User: The target is an acyl carrier protein from an unclassified Paenibacillus, possibly just one domain of it, and the binder is a nanobody.

Target sequence: MDHNKIDSVLKPILLEVMREGTNIDEIREDTDLINDLALDSILIVNLFAELEEEFRISIRAKDLEQPILKEYRYLKQFVMEKISDDDGMAD

Starting nanobody: QVQLQESGGGLVQPGGSLRLSCAASGSTISGNFVGWYRQAPGKQREPVAISVSASYQLYAEPVKGRFTISRDNAQNKVYLQMNSLKPEDTAVYYCWLLILSPYENSWGQGTQVTVSS

Structure prediction before any mutation:
């Protein structure tokens, strides 16, 4: 899945889990997921569930070592890597 | 300044149990990720169990079914119940806190767990 296709899936997922509406065009590569999008731990659990279902990936304990929630680009890179490696299989 | 204090490590025979505790100060664990890592001699530090929230926990495959992480947000503590311990569980166990804003890791000093006959 290339960058353009993943943005068209990943950005709507982020907008769906947020408590406040944000314009999809405001989600940029360096958007701070916690502070700019106001994600908290409850919303993050929902985000993880949506990512696992949509992309058929499994989020593992070791994945949380990386700053996957710090900026949109890190979340996108994480999803892209999991799709190529995980393909819906368990850890 | 965030401080994490582990306790509960020790020497135990194979098949035994231990309960690790971690007390956090300087920040709340509520709303943040908290968990346990371990490092055996000559190996990289690896995750053991992570509590994402009070209702969502992740475990490394080698410990699933044997270890249970729990948190007490009110007392700002996290626990690791370790059952059916094996020699390969021997490691220094570190408490870990990921503060989501400003997105920073904090580590405890570690507590030694030794599983040996």
């Amino acid at each position: 899945m290339d960058h353009n296709k993943i943005d068209s899936v990943l950005k709507p997922i982020l907008l769906e889990v947020m408590r406040e509406g944000t314009n999809i065009d405001e989600i940029r590569e360096d958007t701070d997921l916690i502070n700019d999008l106001a994600l908290d731990s409850i919303l993050i659990v929902n985000l993880f569930a949506e990512l696992e279902e949509e992309f058929r990936i499994s989020i593992r304990a070791k994945d949380l070592e990386q700053p996957i929630l710090k900026e949109y680009r890190y979340l996108k890179q994480f999803v892209m890597e999991k799709i190529s490696d995980d393909d819906g299989m368990a850890d | 300044q965030v401080q994490l204090q582990e306790s509960g490590g020790g020497l135990v025979q194979p098949g035994g149990s231990l309960r690790l505790s971690c007390a956090a100060s300087g920040s709340t664990i509520s709303g943040n990720f908290v968990g346990w890592y371990r490092q055996a001699p000559g190996k990289q530090r690896e995750p053991v169990a992570i509590s994402v929230s009070a209702s969502y926990q992740l475990y490394a495959e080698p410990v699933k079914g044997r270890f249970t992480i729990s948190r007490d947000n009110a007392q700002n503590k996290v626990y690791l119940q370790m059952n059916s311990l094996k020699p390969e569980d021997t490691a220094v166990y570190y408490c870990w806190l990921l503060i989501l804003s400003p997105y920073e890791n904090s580590w405890g000093q570690g507590t030694q767990v030794t599983v040996s006959s």

Where is the binding site?

Reply: It covers helical parts of the target, including Ile34, Asn35, the face from Ser41 to Glu52 and a stretch around Leu64, along with the loop from Gln66 to Lys70. Numbering is sequential along each chain and follows no antibody scheme. All structures and binding effects here are computed, not measured in a laboratory. Each trial mutates the nanobody and is compared with the reference, the best design so far.

User: Gly31 in CDR1 only grazes the target's Ser41. What does Gly31 to Ala do?

Reply: The mutation is predicted to be tolerated, scoring about level with the reference, which stays as it is. Ala31 makes no lasting contact with the target, so its methyl group seems to add nothing.

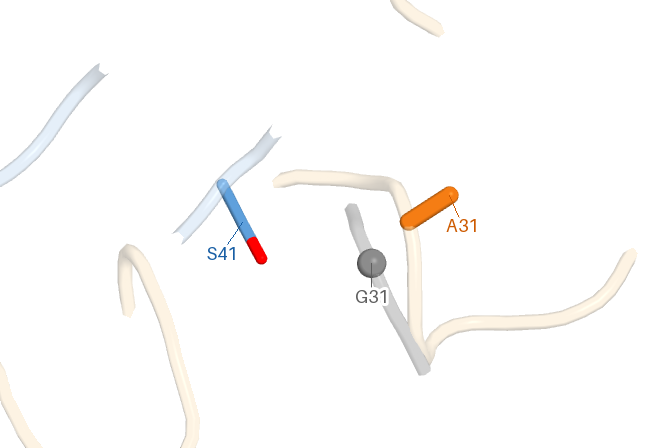
Gly31 to Ala near Ser41, with the old side chain in gray, the new one in orange and target residues in blue. These views use one predicted model apiece and draw its polar contacts as dashes; the text goes by what most predictions agree on, which may be fewer bonds.

User: And a larger residue at that same light contact, Gly31 to His?

Reply: Predicted binding is again essentially unchanged, and Gly31 stays. His31 brushes the target's Ser41 much as glycine does, which suggests a position at the rim of the interface with room to spare.

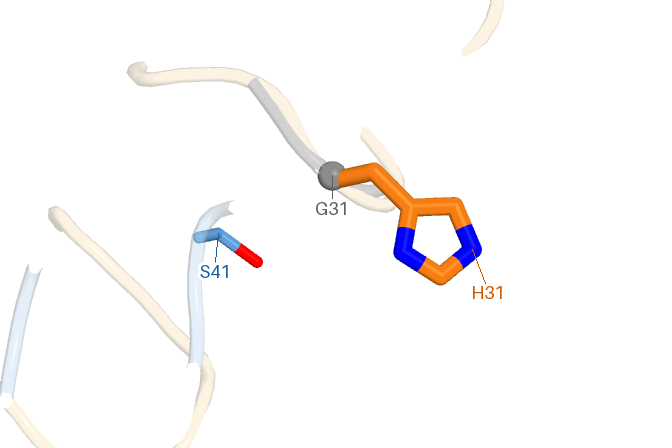
Gly31 to His, with the target's Ser41.

User: Leu100 in CDR3 rests against the target's Ile34. What about Leu100 to Ala?

Reply: Predicted binding is much weaker. No reliable model of the complex emerges, so the new contacts are unknown. Alanine is probably too short to cover the nonpolar side chain of Ile34.

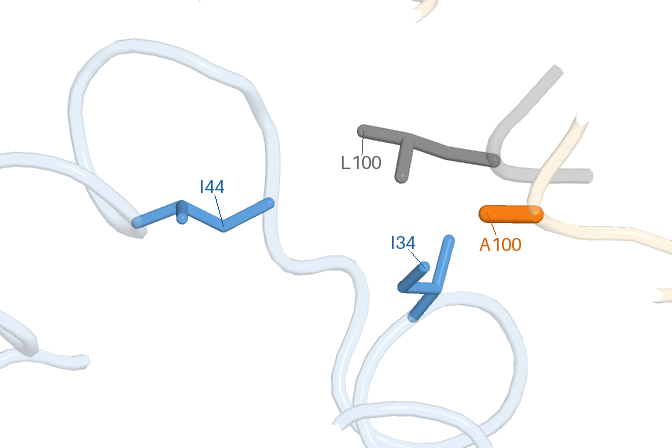
Leu100 to Ala, with the target's Ile34 and Ile44.

User: Tyr103 in CDR3 lies against the target's Pro67, Leu69 and Lys70, and hydrogen-bonds to the backbone of Leu69. How does Tyr103 to Phe fare?

Reply: It scores far below the reference, and the nanobody's placement becomes uncertain. Phenylalanine keeps the ring and lacks only the hydroxyl, so that group, the likely partner of the Leu69 backbone, appears to matter greatly.

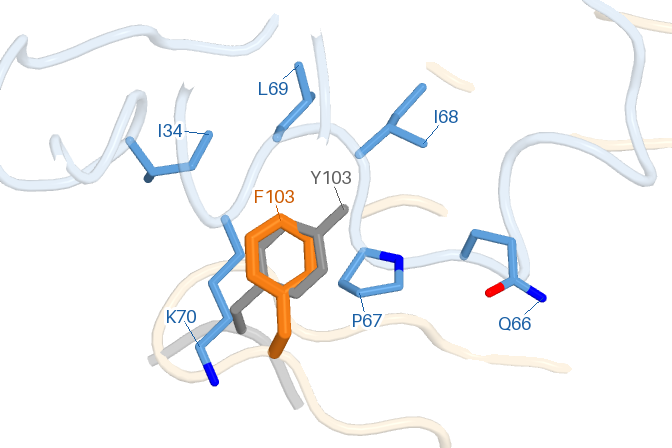
Tyr103 to Phe, with the target's Pro67, Leu69 and Lys70.

User: What if Tyr103 to Asn puts a polar side chain against that target loop?

Reply: That is predicted to be severely damaging, with no dependable binding arrangement. Asparagine can form hydrogen bonds, but it presumably lacks both the reach and the broad packing surface of tyrosine.

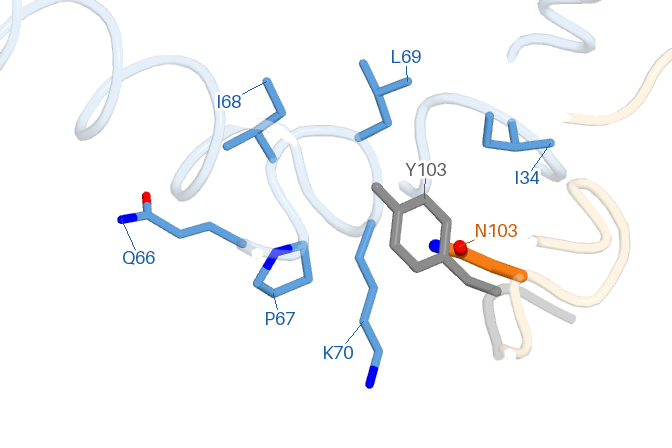
Tyr103 to Asn, with the target's loop from Gln66 to Lys70.

User: In CDR2, Tyr56 leans on the target's Val45. What comes of Tyr56 to Arg?

Reply: It scores about the same as the reference and is not carried forward. Arg56 keeps the Val45 contact and forms a salt bridge with the target's Glu52, while the nanobody's Val52 gains packing on the target's Phe48. The contacts alone do not explain why these additions bring no predicted benefit.

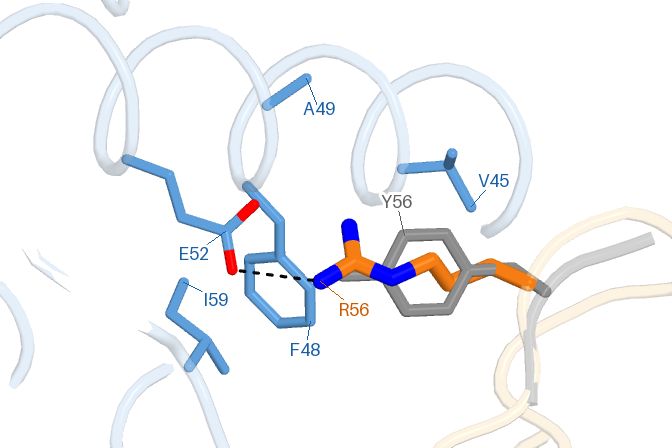
Tyr56 to Arg, with the target's Val45, Phe48 and Glu52.

User: Ser53, also in CDR2, makes only slight contact with the target's Val45. What about Ser53 to Asp?

Reply: Predicted binding is stronger, and this design becomes the reference. Asp53 sits against the target's Ser41 and hydrogen-bonds to it, and the nanobody's Val52 picks up Phe48. A carboxylate is a good acceptor for a serine hydroxyl, so the bond may help anchor CDR2 on this helix.

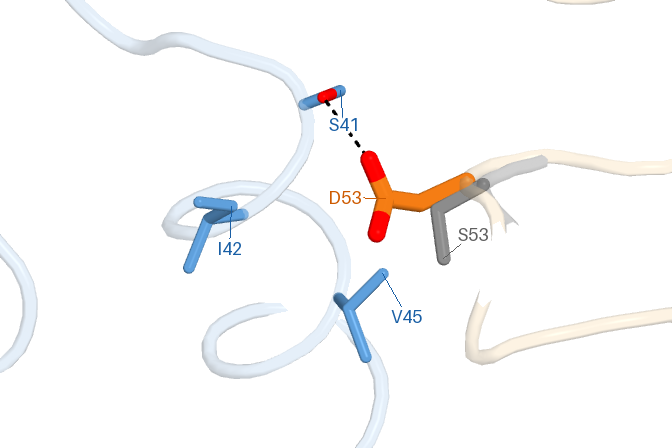
Ser53 to Asp, with the target's Ser41, Ile42 and Val45.

User: The nanobody's Val52 now nestles against the target's Val45 and Phe48. What does Val52 to Ile do?

Reply: It scores below the reference, so valine stays. Ile52 keeps both contacts and also reaches the target's Leu64. The extra carbon may crowd an already filled space, a reminder that touching more residues need not mean fitting better.

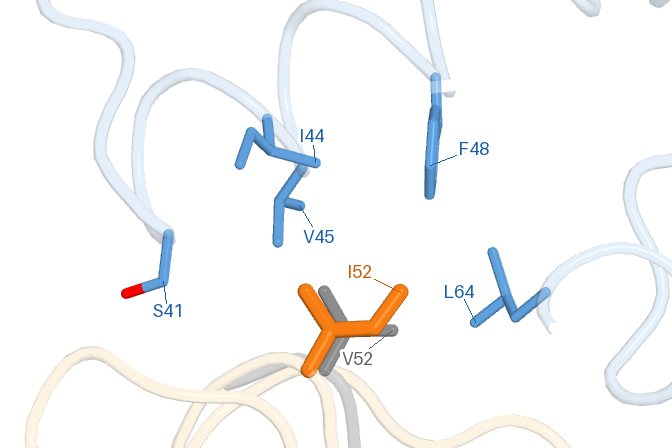
Val52 to Ile, with the target's Val45, Phe48 and Leu64.

User: Ser101 in CDR3 hydrogen-bonds to the target's Asn35. How about Ser101 to Val?

Reply: Predicted binding is far weaker. Val101 loses the bond and only skims Ile34 and Asn35. The nanobody's Leu100 also comes off Ile34, and its Tyr56 replaces Val52 against Phe48. A branched, nonpolar side chain seems to suit this polar spot poorly and to shift the wider interface.

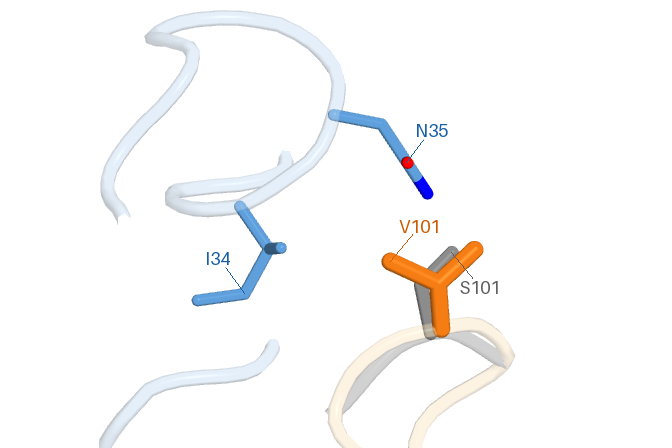
Ser101 to Val, with the target's Ile34 and Asn35.

User: With Asp53 in the reference, Tyr56 still rests on the target's Val45. What does Tyr56 to Arg do here?

Reply: This time it is predicted to be advantageous, and the design with Asp53 and Arg56 becomes the reference. Arg56 again combines Val45 packing with a salt bridge to the target's Glu52. Its contacts match the earlier trial, so they do not explain the difference. Perhaps Asp53 steadies the loop enough for the charge pair to pay off.

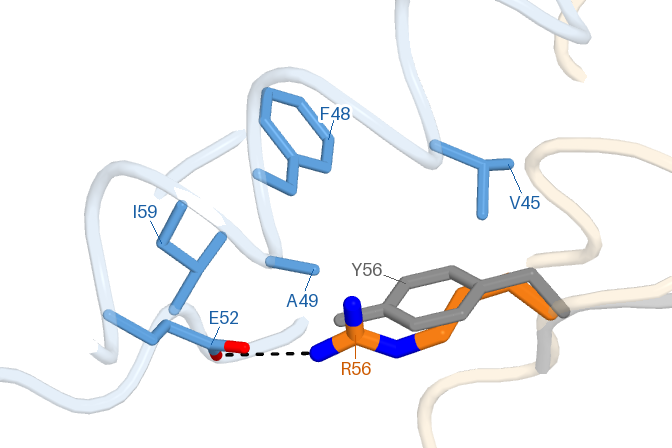
Tyr56 to Arg in the Asp53 design, with the target's Val45 and Glu52.

User: Asp53 packs against and hydrogen-bonds to the target's Ser41. What happens with Asp53 to Gly?

Reply: Predicted binding is weaker, and Asp53 is retained. Gly53 loses Ser41 and merely brushes Val45, while the nanobody's Val52 loses its packing on Val45. This fits the idea that aspartate holds CDR2 in place, though glycine's flexibility could also contribute.

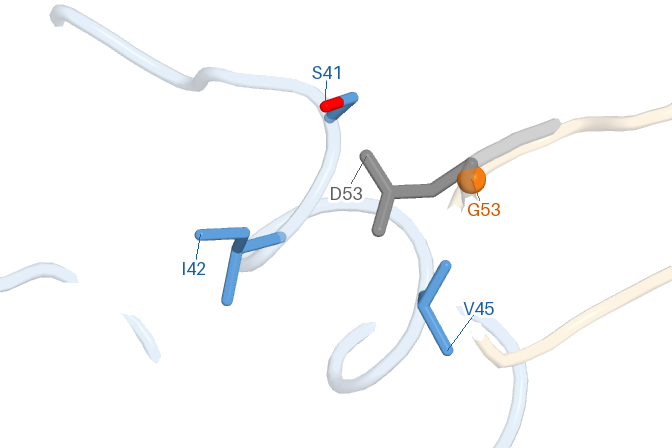
Asp53 to Gly, with the target's Ser41 and Val45.

User: Back at Leu100, which contacts the target's Ile34, what about Leu100 to Tyr?

Reply: The design scores far below the reference and cannot be placed on the target with confidence. Since alanine also fares badly, shape seems to matter here, and a long, rigid ring may not fit where leucine does.

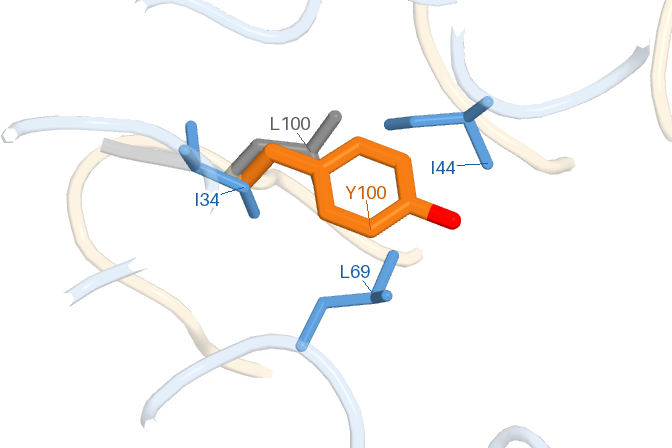
Leu100 to Tyr, with the target's Ile34, Ile44 and Leu69.

User: Tyr103 packs along the target's loop and bonds to the Leu69 backbone. What does Tyr103 to Ser give?

Reply: Much weaker predicted binding, with no trustworthy model of the contacts. Serine has a hydroxyl but holds it close to its own backbone. Together with phenylalanine and asparagine, this suggests the site needs both the ring and the hydroxyl at its tip.

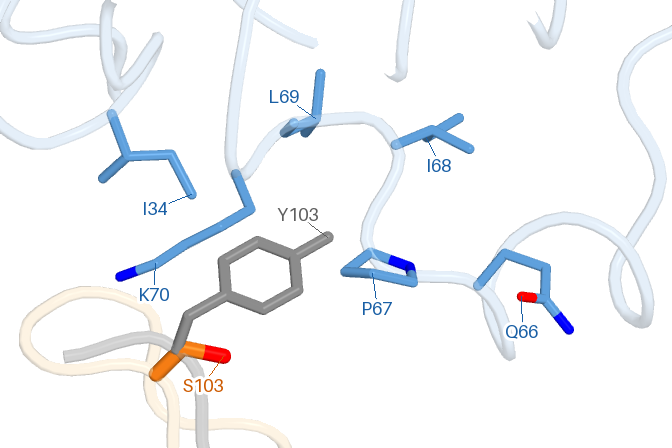
Tyr103 to Ser, with the target's Pro67, Leu69 and Lys70.

User: Arg56 touches the target's Val45 and pairs with its Glu52. What about Arg56 to Glu?

Reply: The charge reversal is predicted to be highly damaging, leaving the bound arrangement unresolved. Glutamate would probably be repelled by Glu52. Uncharged tyrosine is workable here, so the harm likely goes beyond losing the salt bridge.

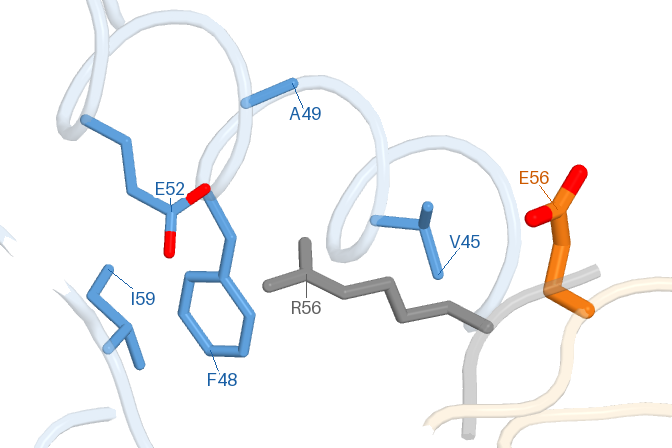
Arg56 to Glu, with the target's Val45, Phe48 and Glu52.

User: How does Leu100 to Asn affect the packing on the target's Ile34?

Reply: Predicted binding is far weaker, and the model is too uncertain to show contacts. Asparagine is close to leucine in size but polar, so this position appears to need nonpolar character as well as a suitable shape.

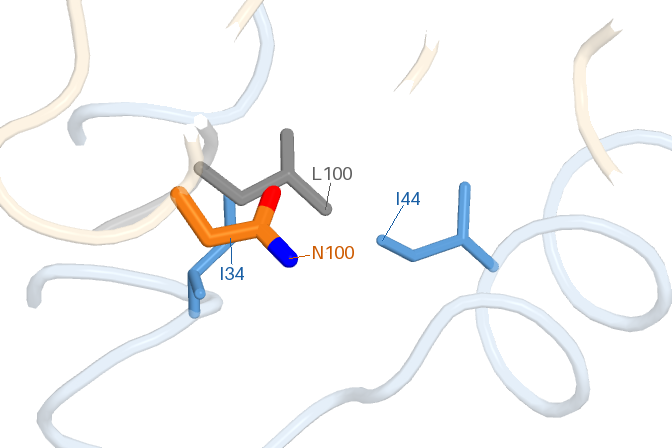
Leu100 to Asn, with the target's Ile34 and Ile44.

User: Pro102 in CDR3 has no consistent contact with the target. What does Pro102 to Leu do?

Reply: It scores above the reference and takes its place. Leu102 makes no consistent contact either, but neighboring Ser101 now bonds to the target's Asn35 through its backbone instead of its side chain. The benefit is probably indirect: removing proline's ring may let CDR3 settle into a better shape.

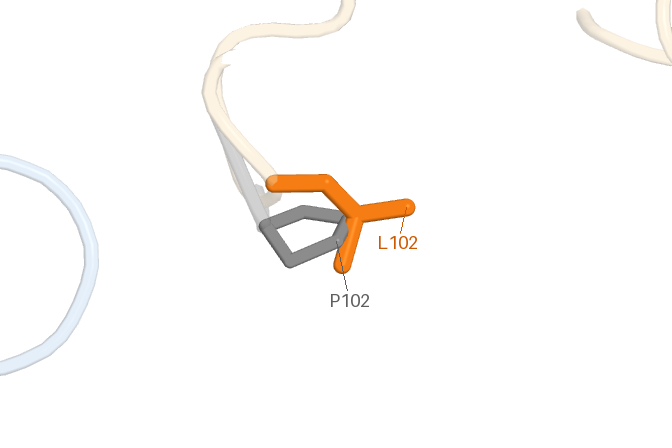
Pro102 to Leu, with no target residue close enough to be drawn.

User: Leu98 in CDR3 just grazes the target's Leu64. What about Leu98 to Gly?

Reply: It is predicted to be damaging, so Leu98 stays. Gly98 has no stable target contact, and the nanobody's Tyr103 leaves Pro67, gaining packing on Asp32 and Ile34 and a hydrogen bond to Asp32. Leu98 may therefore act mainly as a support that keeps CDR3 positioned.

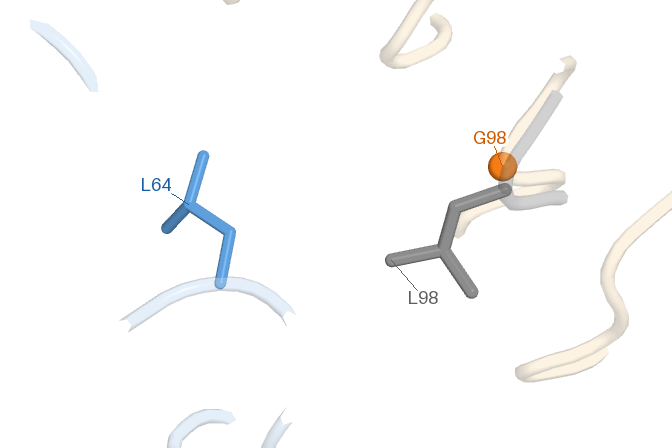
Leu98 to Gly, with the target's Leu64.

User: Phe33 in CDR1 sits against the target's Ile44, Leu64 and Leu69. What is the result of Phe33 to Gly?

Reply: Predicted binding is much weaker, with no convincing model of the complex. Removing the ring probably leaves a gap over this hydrophobic patch, and glycine may loosen the loop too.

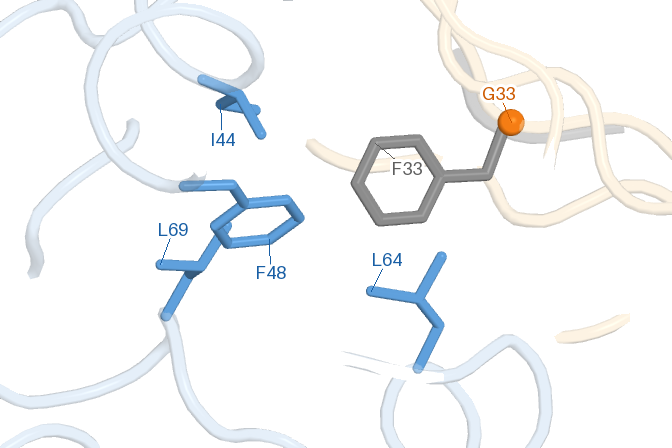
Phe33 to Gly, with the target's Ile44, Phe48, Leu64 and Leu69.

User: Which design comes out best overall?

Reply: The one carrying Ser53 to Asp, Tyr56 to Arg and Pro102 to Leu. It scores far above the starting nanobody, and its interface is predicted with confidence.

Final nanobody: QVQLQESGGGLVQPGGSLRLSCAASGSTISGNFVGWYRQAPGKQREPVAISVDASRQLYAEPVKGRFTISRDNAQNKVYLQMNSLKPEDTAVYYCWLLILSLYENSWGQGTQVTVSS

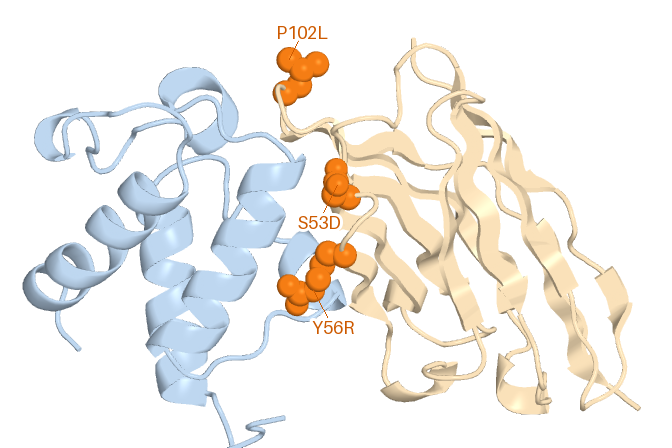
The whole final complex, with the target in pale blue, the nanobody in pale orange and the side chains that differ from the start as orange spheres.

User: What does this target want from a binder?

Reply: The predictions favor well-fitted nonpolar packing bordered by specific polar contacts. The nanobody's Phe33 covers the target's Ile44, Leu64 and Leu69, and a compact valine at position 52 suits Val45 and Phe48. Tyr103 appears to need both ring and hydroxyl for the loop around Leu69. At the edges, the favored residues are Asp53 facing Ser41, Arg56 facing Glu52 once Asp53 is present, and Ser101 beside Asn35.

Within CDR3, leucine is preferred at positions 98, 100 and 102, perhaps partly for loop shape, since even Leu100 shows no firm packing on Ile34 in the final model. The nanobody's Tyr37 meets the target's Glu65, and its Pro47, Ile50 and Leu58 gather around Ala61, though none of these is tested. Position 31 accepts alanine or histidine without gain.

The predictions argue against a negative charge at position 56, extra bulk at 52, valine at 101, glycine at 33, 53 or 98, and small, polar or oversized replacements for Leu100. They also favor leaving Tyr103 intact, since even phenylalanine is a poor substitute.